Client: Which surface of the target does this antibody Fv cover?

Consultant: It spans several strands and connecting loops of a bacterial DUF1508 domain-containing protein. All structures and outcomes here are computed, with each mutation's effect inferred from predicted complexes rather than measured.

Client: Here are the sequences, numbered sequentially along each chain rather than by an antibody scheme.

Target: MENPKFELYKSSANSQYYFRLKAVNGKITLSSEGYIAKQSCKDGIASVKQNAPDEQRFERRQNNGSYTFVLKARNGEIIGRSQSYTSPASRDTGIDSVKEDAPNATVDDLC

Starting Fv, our initial working design: VH: QVQLVQSGPEVKKPGTSMKISCKASGFDFTDRPIQWVRQARGQRLEWIGWINPKSGETNYAQKFQERVTITRDMSTSTAYMELSSLRSEDTAVYYCAAPGPYNSGLAYWGQGTLVTVSS VL: DIQMTQSPSSLSASVGDRVTITCRASQSIDYKLNWYQQKPGRAPKLLIYAADLLQSGVPSRFSGSGSGTDFTLTISSLQPEDFATYYCQQGFSPPLTFGQGTKLEIK

In silico complex, binder last:
Amino acid sequence: MENPKFELYKSSANSQYYFRLKAVNGKITLSSEGYIAKQSCKDGIASVKQNAPDEQRFERRQNNGSYTFVLKARNGEIIGRSQSYTSPASRDTGIDSVKEDAPNATVDDLC
Amino acid sequence: QVQLVQSGPEVKKPGTSMKISCKASGFDFTDRPIQWVRQARGQRLEWIGWINPKSGETNYAQKFQERVTITRDMSTSTAYMELSSLRSEDTAVYYCAAPGPYNSGLAYWGQGTLVTVSS
Amino acid sequence: DIQMTQSPSSLSASVGDRVTITCRASQSIDYKLNWYQQKPGRAPKLLIYAADLLQSGVPSRFSGSGSGTDFTLTISSLQPEDFATYYCQQGFSPPLTFGQGTKLEIK
Repeated sequence: MENPKFELYKSSANSQYYFRLKAVNGKITLSSEGYIAKQSCKDGIASVKQNAPDEQRFERRQNNGSYTFVLKARNGEIIGRSQSYTSPASRDTGIDSVKEDAPNATVDDLC
Repeated sequence: QVQLVQSGPEVKKPGTSMKISCKASGFDFTDRPIQWVRQARGQRLEWIGWINPKSGETNYAQKFQERVTITRDMSTSTAYMELSSLRSEDTAVYYCAAPGPYNSGLAYWGQGTLVTVSS
Repeated sequence: DIQMTQSPSSLSASVGDRVTITCRASQSIDYKLNWYQQKPGRAPKLLIYAADLLQSGVPSRFSGSGSGTDFTLTISSLQPEDFATYYCQQGFSPPLTFGQGTKLEIK
């Protein structure tokens, strides 16, 4: 029953729409920032699906022992961000999870 | 260039109302929620509420719920914040602010409007 | 309400110093933490959003880290223009709340 999925939701903090990608184990592997329109958020999901297979779209980051990554569209815009990891290895596993899961993940509309 | 330009300073008596305007330019007004924040001298920033300009939906901090009204006029790209039943502790600089295009951080701020409430 | 506690309340440092400011949330706010710089008489300026992402136009000497309840802002080499008050702010749930601020002064 546990397939990777995007969850689409609206935040009461700012009235914007967000998505997050969940792995089979329920862990969030990629999160968006806010979109004012729901359709723009759906387009963001489509962009993640298109870009996630391409290793060149991932940018690895580190700061004070925290390891993260962002996923970028072709135009350089950040379309998703990771959680913080405690090691480069676990961050790289997170990248692999997004590459594997995103292209075929279903979308669960929680709005 | 994105700008939020607020109306000028006001001096008010207790028990009256004030209404601040926040005119947006340099972006599609319906693309970003407009948030309102105030800061009394020497105090931390305090959130008042937001409006979604597209829908008109609002959310207010409970502290202000019974006294605040946030509105917008889409034809002029202007948000408004009105606070009624003013007290001396409402003396503060009031800001409108908006997020950037791809994040929820408040990247754009109005210049601030000083409202002084004195008896 | 989610309370945001900054530490220290103030600090003095010299140009070139590495400065670290902390922010603790009273409950988990995931990564929805923003950092602002405010100079006297000016509106706040966004530095960091989503805990560790640098706002466009902000110098790379600024960085953020953390998730959940514990967050840090780091200035790797303090410059004269960095004297200001710094605020953290949670964007997780209403009411949106700010820390008390950290005033950074030159030695």

Light-chain D30, in CDR-L1, has no steady target contact. Would D30->F raise or lower binding?

Consultant: Lower it sharply, the prediction says. No reliable complex emerges, so there are no contacts to explain why.

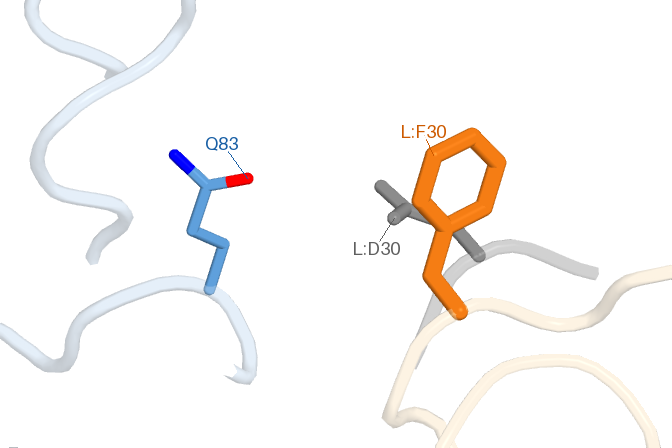
Light-chain D30->F near target Q83, with old side chains gray, new ones orange and target residues blue. Throughout, dashed lines are the polar contacts of just the one model drawn; the discussion ignores those that don't recur across predictions.

Client: Light-chain K32 hydrogen-bonds to target Y9, and L53 in CDR-L2 grazes target R61, V70 and R81. What do K32->Q and L53->P do?

Consultant: They greatly impair predicted binding, leaving the pose uncertain. Proline may strain the loop, but either mutation could be responsible.

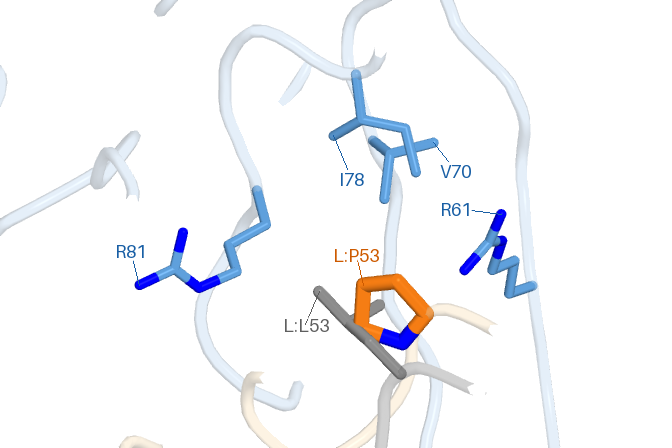
Light-chain L53->P beside target R61, V70, I78 and R81.

Client: In CDR-H3, heavy-chain Y102 packs against and hydrogen-bonds to target E77, while N103 rests on target E33. With only Y102->K and N103->G, would binding stay the same?

Consultant: No, it is predicted to increase, and this becomes the working design. K102 forms a salt bridge with target E77, G103 bonds backbone to backbone with target G34, and light-chain K32 gains packing on target Y18. Positive charge plausibly suits this acidic patch, with glycine allowing a close approach.

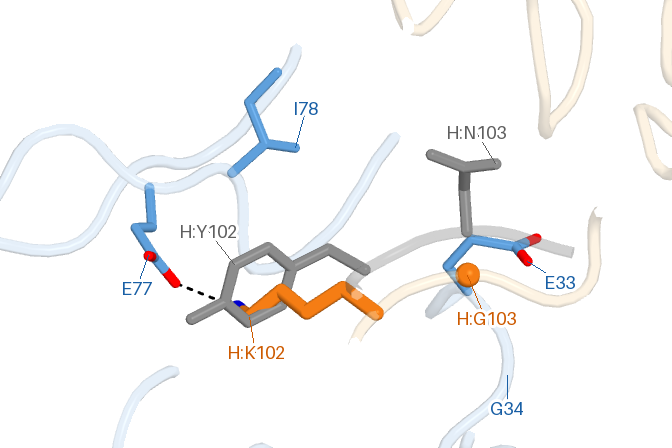
Heavy-chain Y102->K and N103->G near target E33, G34 and E77.

Client: Heavy-chain R32 and G100 brush target I36. Light-chain Y31 packs on target S31 and R81, and A50's backbone bonds to that arginine. Imagine heavy-chain R32->K and G100->N with light-chain Y31->H and A50->P. How would affinity compare?

Consultant: Predicted affinity is lower. K32 and P50 preserve the old contacts, but N100 leaves target I36 and H31 keeps only target R81. Light-chain K32 also loses target Y18. Reduced packing may outweigh the contacts gained elsewhere.

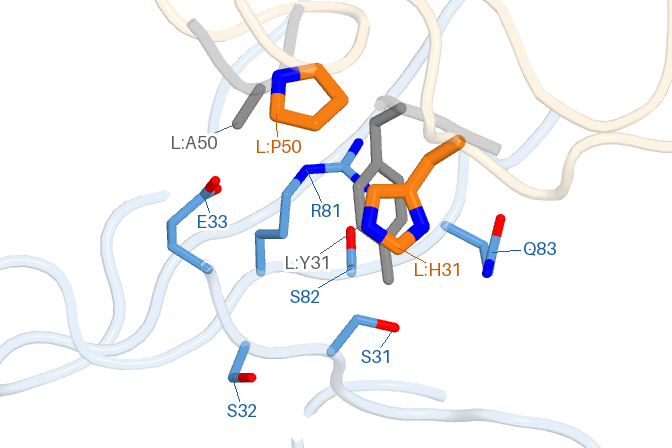
Light-chain Y31->H and A50->P near target S31 and R81.

Client: Heavy-chain Q35 skims target A13 and N14, and K102 pairs with target E77. Light-chain Y31 lies on target S31 and R81, and F92 grazes target S11 and A13. Does binding survive heavy-chain Q35->W and K102->H with light-chain Y31->I and F92->S?

Consultant: No, predicted binding weakens drastically, with no convincing pose. Tryptophan may crowd the target loop, and mostly neutral histidine is a poor salt-bridge partner.

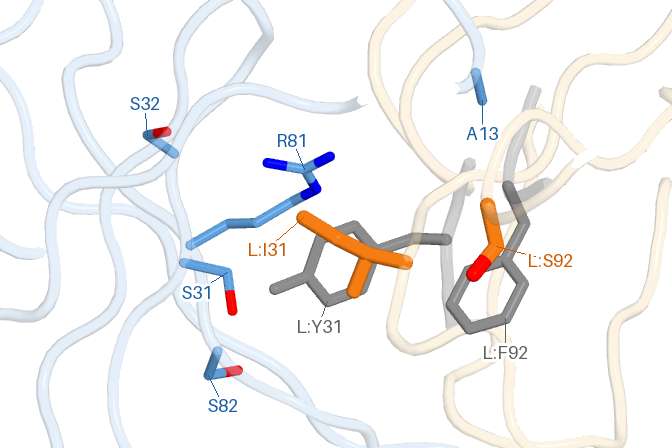
Light-chain Y31->I and F92->S with target A13, S31 and R81.

Client: Heavy-chain S104 hydrogen-bonds to target Y18, and light-chain L53 lightly touches target E33, R61 and I78. After S104->V and L53->I, does the Fv bind more or less avidly?

Consultant: Less avidly, in the model. V104 packs on target Y18 without the hydrogen bond, and I53 has no steady contact. Either loss might matter.

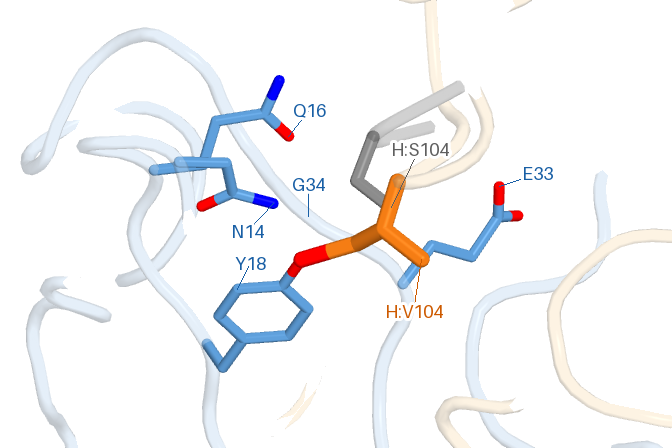
Heavy-chain S104->V beside target N14, Q16, Y18 and E33.

Client: Heavy-chain P33 rests on target S15, Q35 skims target A13 and N14, and K102 pairs with target E77. Would P33->M, Q35->I and K102->R, plus light-chain Y31->E at the target S31 and R81 contact, raise or lower binding?

Consultant: Lower it steeply, by prediction, and no dependable pose remains. Arginine preserves the charge, so altered shape or the other mutations may be responsible.

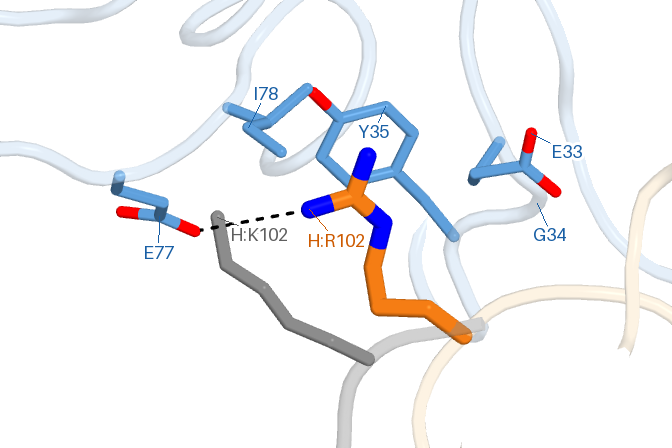
Heavy-chain K102->R near target E33, G34 and E77.

Client: Heavy-chain E57, in CDR-H2, forms a salt bridge with target K10, and S104 bonds to target Y18. Explain what E57->S and S104->T do.

Consultant: They severely impair modelled binding, and the Fv cannot be placed confidently. Serine cannot supply the charge pairing, a plausible cause, though threonine's extra methyl could contribute.

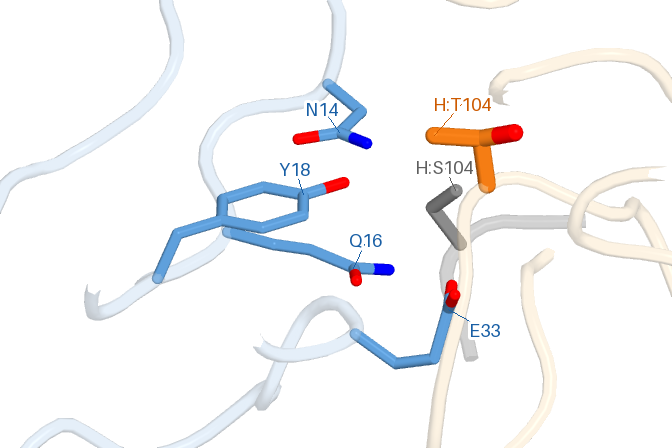
Heavy-chain S104->T beside target N14, Q16 and Y18.

Client: Heavy-chain P33 and S104 contact target S15 and Y18, respectively. In CDR-L3, light-chain S93 brushes target A13 and L96 packs on it. Would binding stay the same with heavy-chain P33->Y and S104->L plus light-chain S93->T and L96->P?

Consultant: No, it is expected to fall greatly, with no settled pose. Together these may distort the pocket around target A13 to S15.

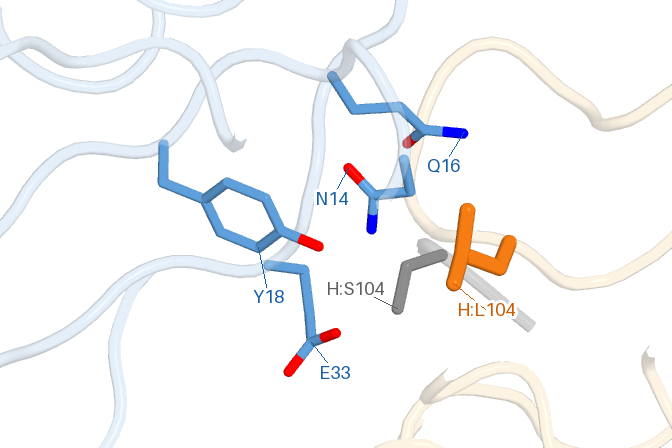
Heavy-chain S104->L near target Q16, Y18 and E33.

Client: On the light chain, D30 lacks a steady partner, Y31 packs on target S31 and R81, K32 contacts target Y9 and Y18, and P94 rests on target S12 and A13. How would affinity compare with D30->F, Y31->I, K32->F and P94->A?

Consultant: Predicted affinity is far higher, making this the working design. F30 packs on target I28, S31 and Q83, I31 on target R81, and F32 on target Y18. A94 packs on target S12 and bonds to it through its backbone, which, unlike proline's, has an NH. CDR-L1 plausibly now forms a continuous hydrophobic patch. Since D30->F alone fares badly in the starting design, its value seems to depend on context.

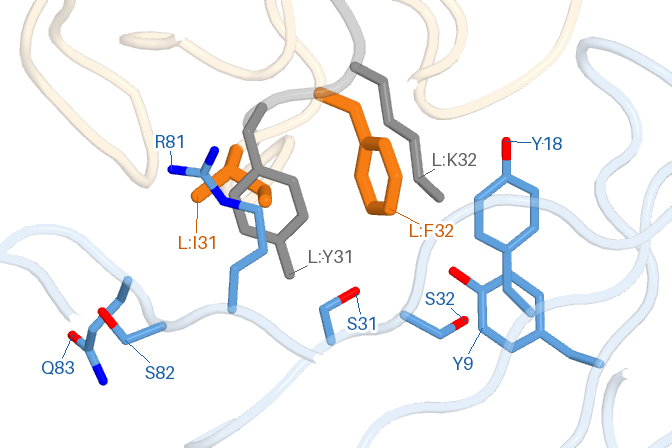
Light-chain Y31->I and K32->F near target Y9, Y18, S31 and R81.

Client: Light-chain I31 packs on target R81, and L96 on target A13. Does binding survive I31->Q and L96->W?

Consultant: No, predicted binding drops sharply and the pose becomes unreliable. Glutamine may disrupt the hydrophobic patch, or tryptophan may overfill the space beside target A13.

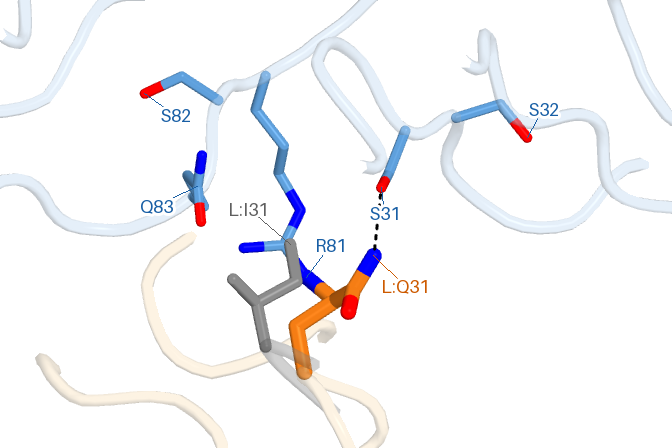
Light-chain I31->Q near target S31, R81 and Q83.

Client: Light-chain D52 forms a salt bridge with target R81, and L53 packs on it. F92 grazes target S11 and A13, and L96 rests on A13. After D52->Y, L53->R, F92->L and L96->Y, is binding more or less avid?

Consultant: Much less avid, the model suggests, with no trustworthy pose. Removing an acid and adding a base beside target R81 could be repulsive, and position 96 again gains bulk.

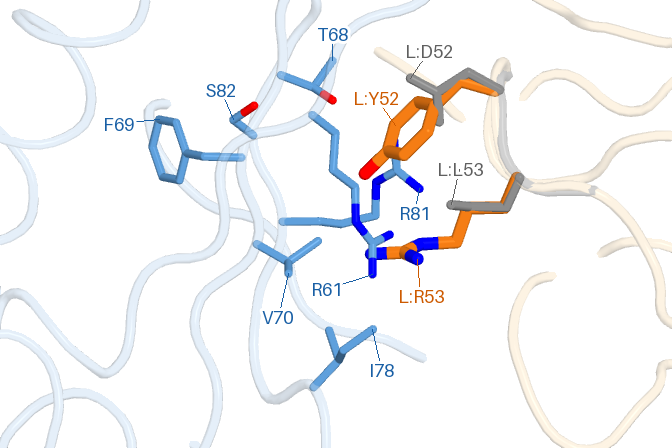
Light-chain D52->Y and L53->R, overlaid on the earlier design's pose, near target R61, T68 and R81.

Client: Heavy-chain P33, in CDR-H1, now packs on target N14 and Q16. Would P33->T raise or lower binding?

Consultant: Raise it, as predicted, so threonine joins the working design. T33 packs only on target N14, so the contacts don't explain the gain. A freer backbone might help.

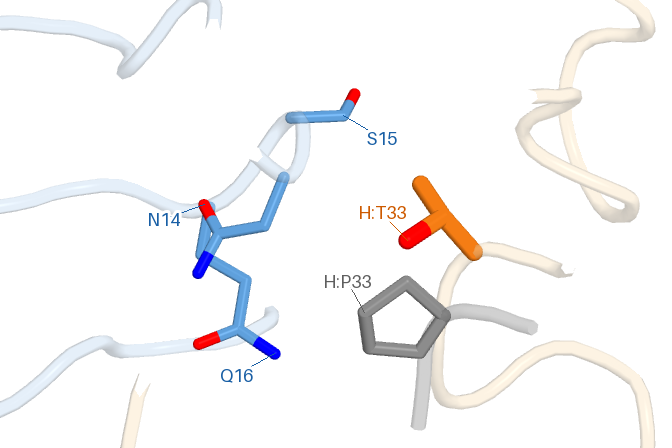
Heavy-chain P33->T beside target N14, S15 and Q16.

Client: Heavy-chain T33 rests on target N14, and light-chain A94 packs against and bonds to target S12. What do T33->P and A94->S do?

Consultant: They strongly impair predicted binding. S94 keeps alanine's contacts, while P33 shifts to target Q16 and heavy-chain D31 loses target I36, despite new light-chain hydrogen bonds elsewhere. Restoring proline probably contributes, though serine may add to the cost.

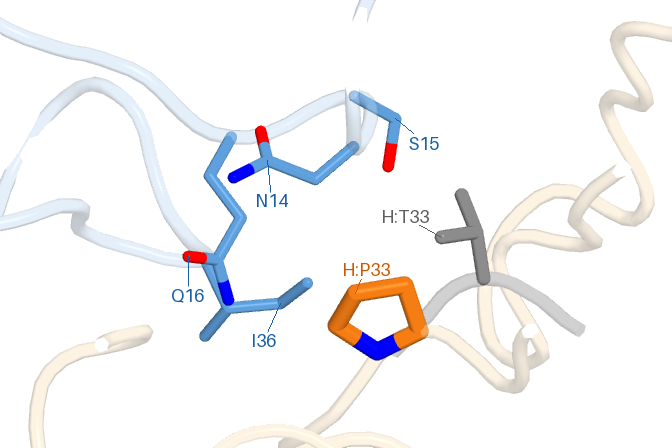
Heavy-chain T33->P near target N14, Q16 and I36.

Client: Heavy-chain T33 packs on target N14, and S104 now just brushes target N14 and Y18. With T33->S and S104->R, would binding stay the same?

Consultant: Yes, predicted binding is about the same, and the working design stands. S33 retains the packing, R104 forms a salt bridge with target E33, and heavy-chain G103's backbone bonds to target Q16. The mutations may be neutral or offset each other.

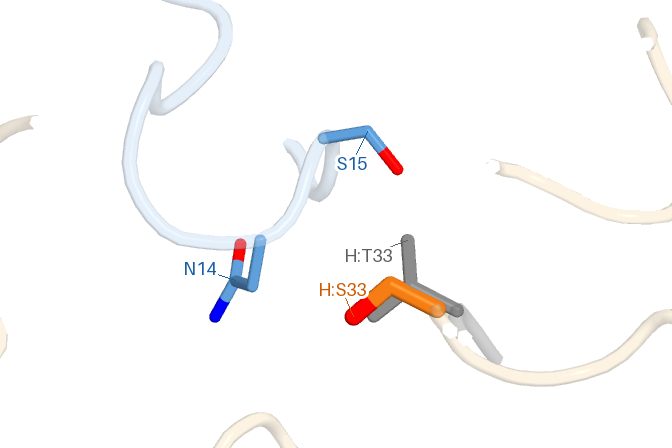
Heavy-chain T33->S beside target N14 and S15.

Client: Heavy-chain P99, in CDR-H3, has no steady contact, and light-chain L53 packs on target R81. Imagine P99->I with L53->V. How would affinity compare?

Consultant: Predicted affinity is higher, and both are kept. I99 packs on target N14 and Q16, while V53 only grazes target R81. Heavy-chain T33 gains hydrogen bonds to target S15 and the N14 backbone, and K102 a salt bridge with target E33. Isoleucine may help seat the target loop, though neither mutation is isolated.

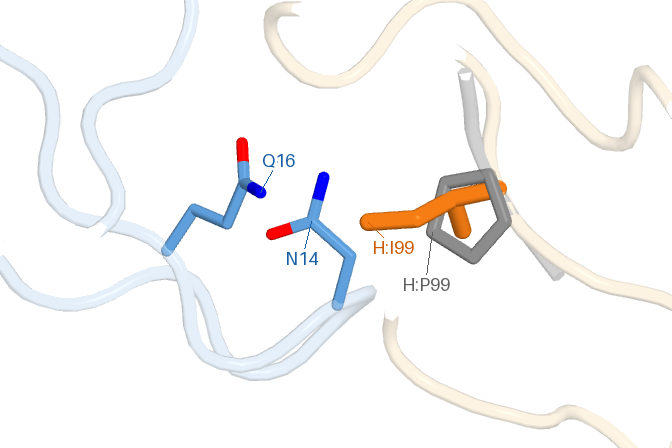
Heavy-chain P99->I beside target N14 and Q16.

Client: Which design is best overall?

Consultant: That last one, predicted to bind far better than the start, with a confidently modelled interface. It carries heavy-chain P33->T, P99->I, Y102->K and N103->G, and light-chain D30->F, Y31->I, K32->F, L53->V and P94->A.

Final Fv: VH: QVQLVQSGPEVKKPGTSMKISCKASGFDFTDRTIQWVRQARGQRLEWIGWINPKSGETNYAQKFQERVTITRDMSTSTAYMELSSLRSEDTAVYYCAAIGPKGSGLAYWGQGTLVTVSS VL: DIQMTQSPSSLSASVGDRVTITCRASQSIFIFLNWYQQKPGRAPKLLIYAADVLQSGVPSRFSGSGSGTDFTLTISSLQPEDFATYYCQQGFSAPLTFGQGTKLEIK

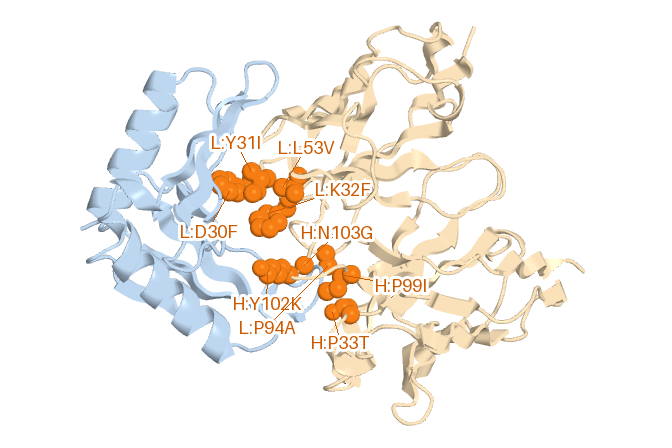
The final complex, with the target pale blue, the binder pale orange and side chains that differ from the start as orange spheres.

Client: So what does this target want from a binder?

Consultant: The predictions favor a close fit around target S12 to Q16, using heavy-chain W50 and I99 and light-chain A94 and L96 for packing, and heavy-chain T33, Q35, N52 and N59 for hydrogen bonds. They favor opposite charges, heavy-chain E57 facing target K10 and heavy-chain K102 facing target E33 and E77, with glycine at 103. Hydrophobic light-chain F30, I31 and F32 together cover target Y18, I28, S31 and R81, while the light-chain framework hydrogen-bonds to target N63 and N64.

The predictions argue against proline at heavy-chain 33, and against introducing light-chain F30 alone. More tentatively, since these mutations come in groups, avoid replacing heavy-chain Q35, E57 or K102, putting aromatics or proline at light-chain 96, making light-chain 31 strongly polar, or adding positive charge beside target R81.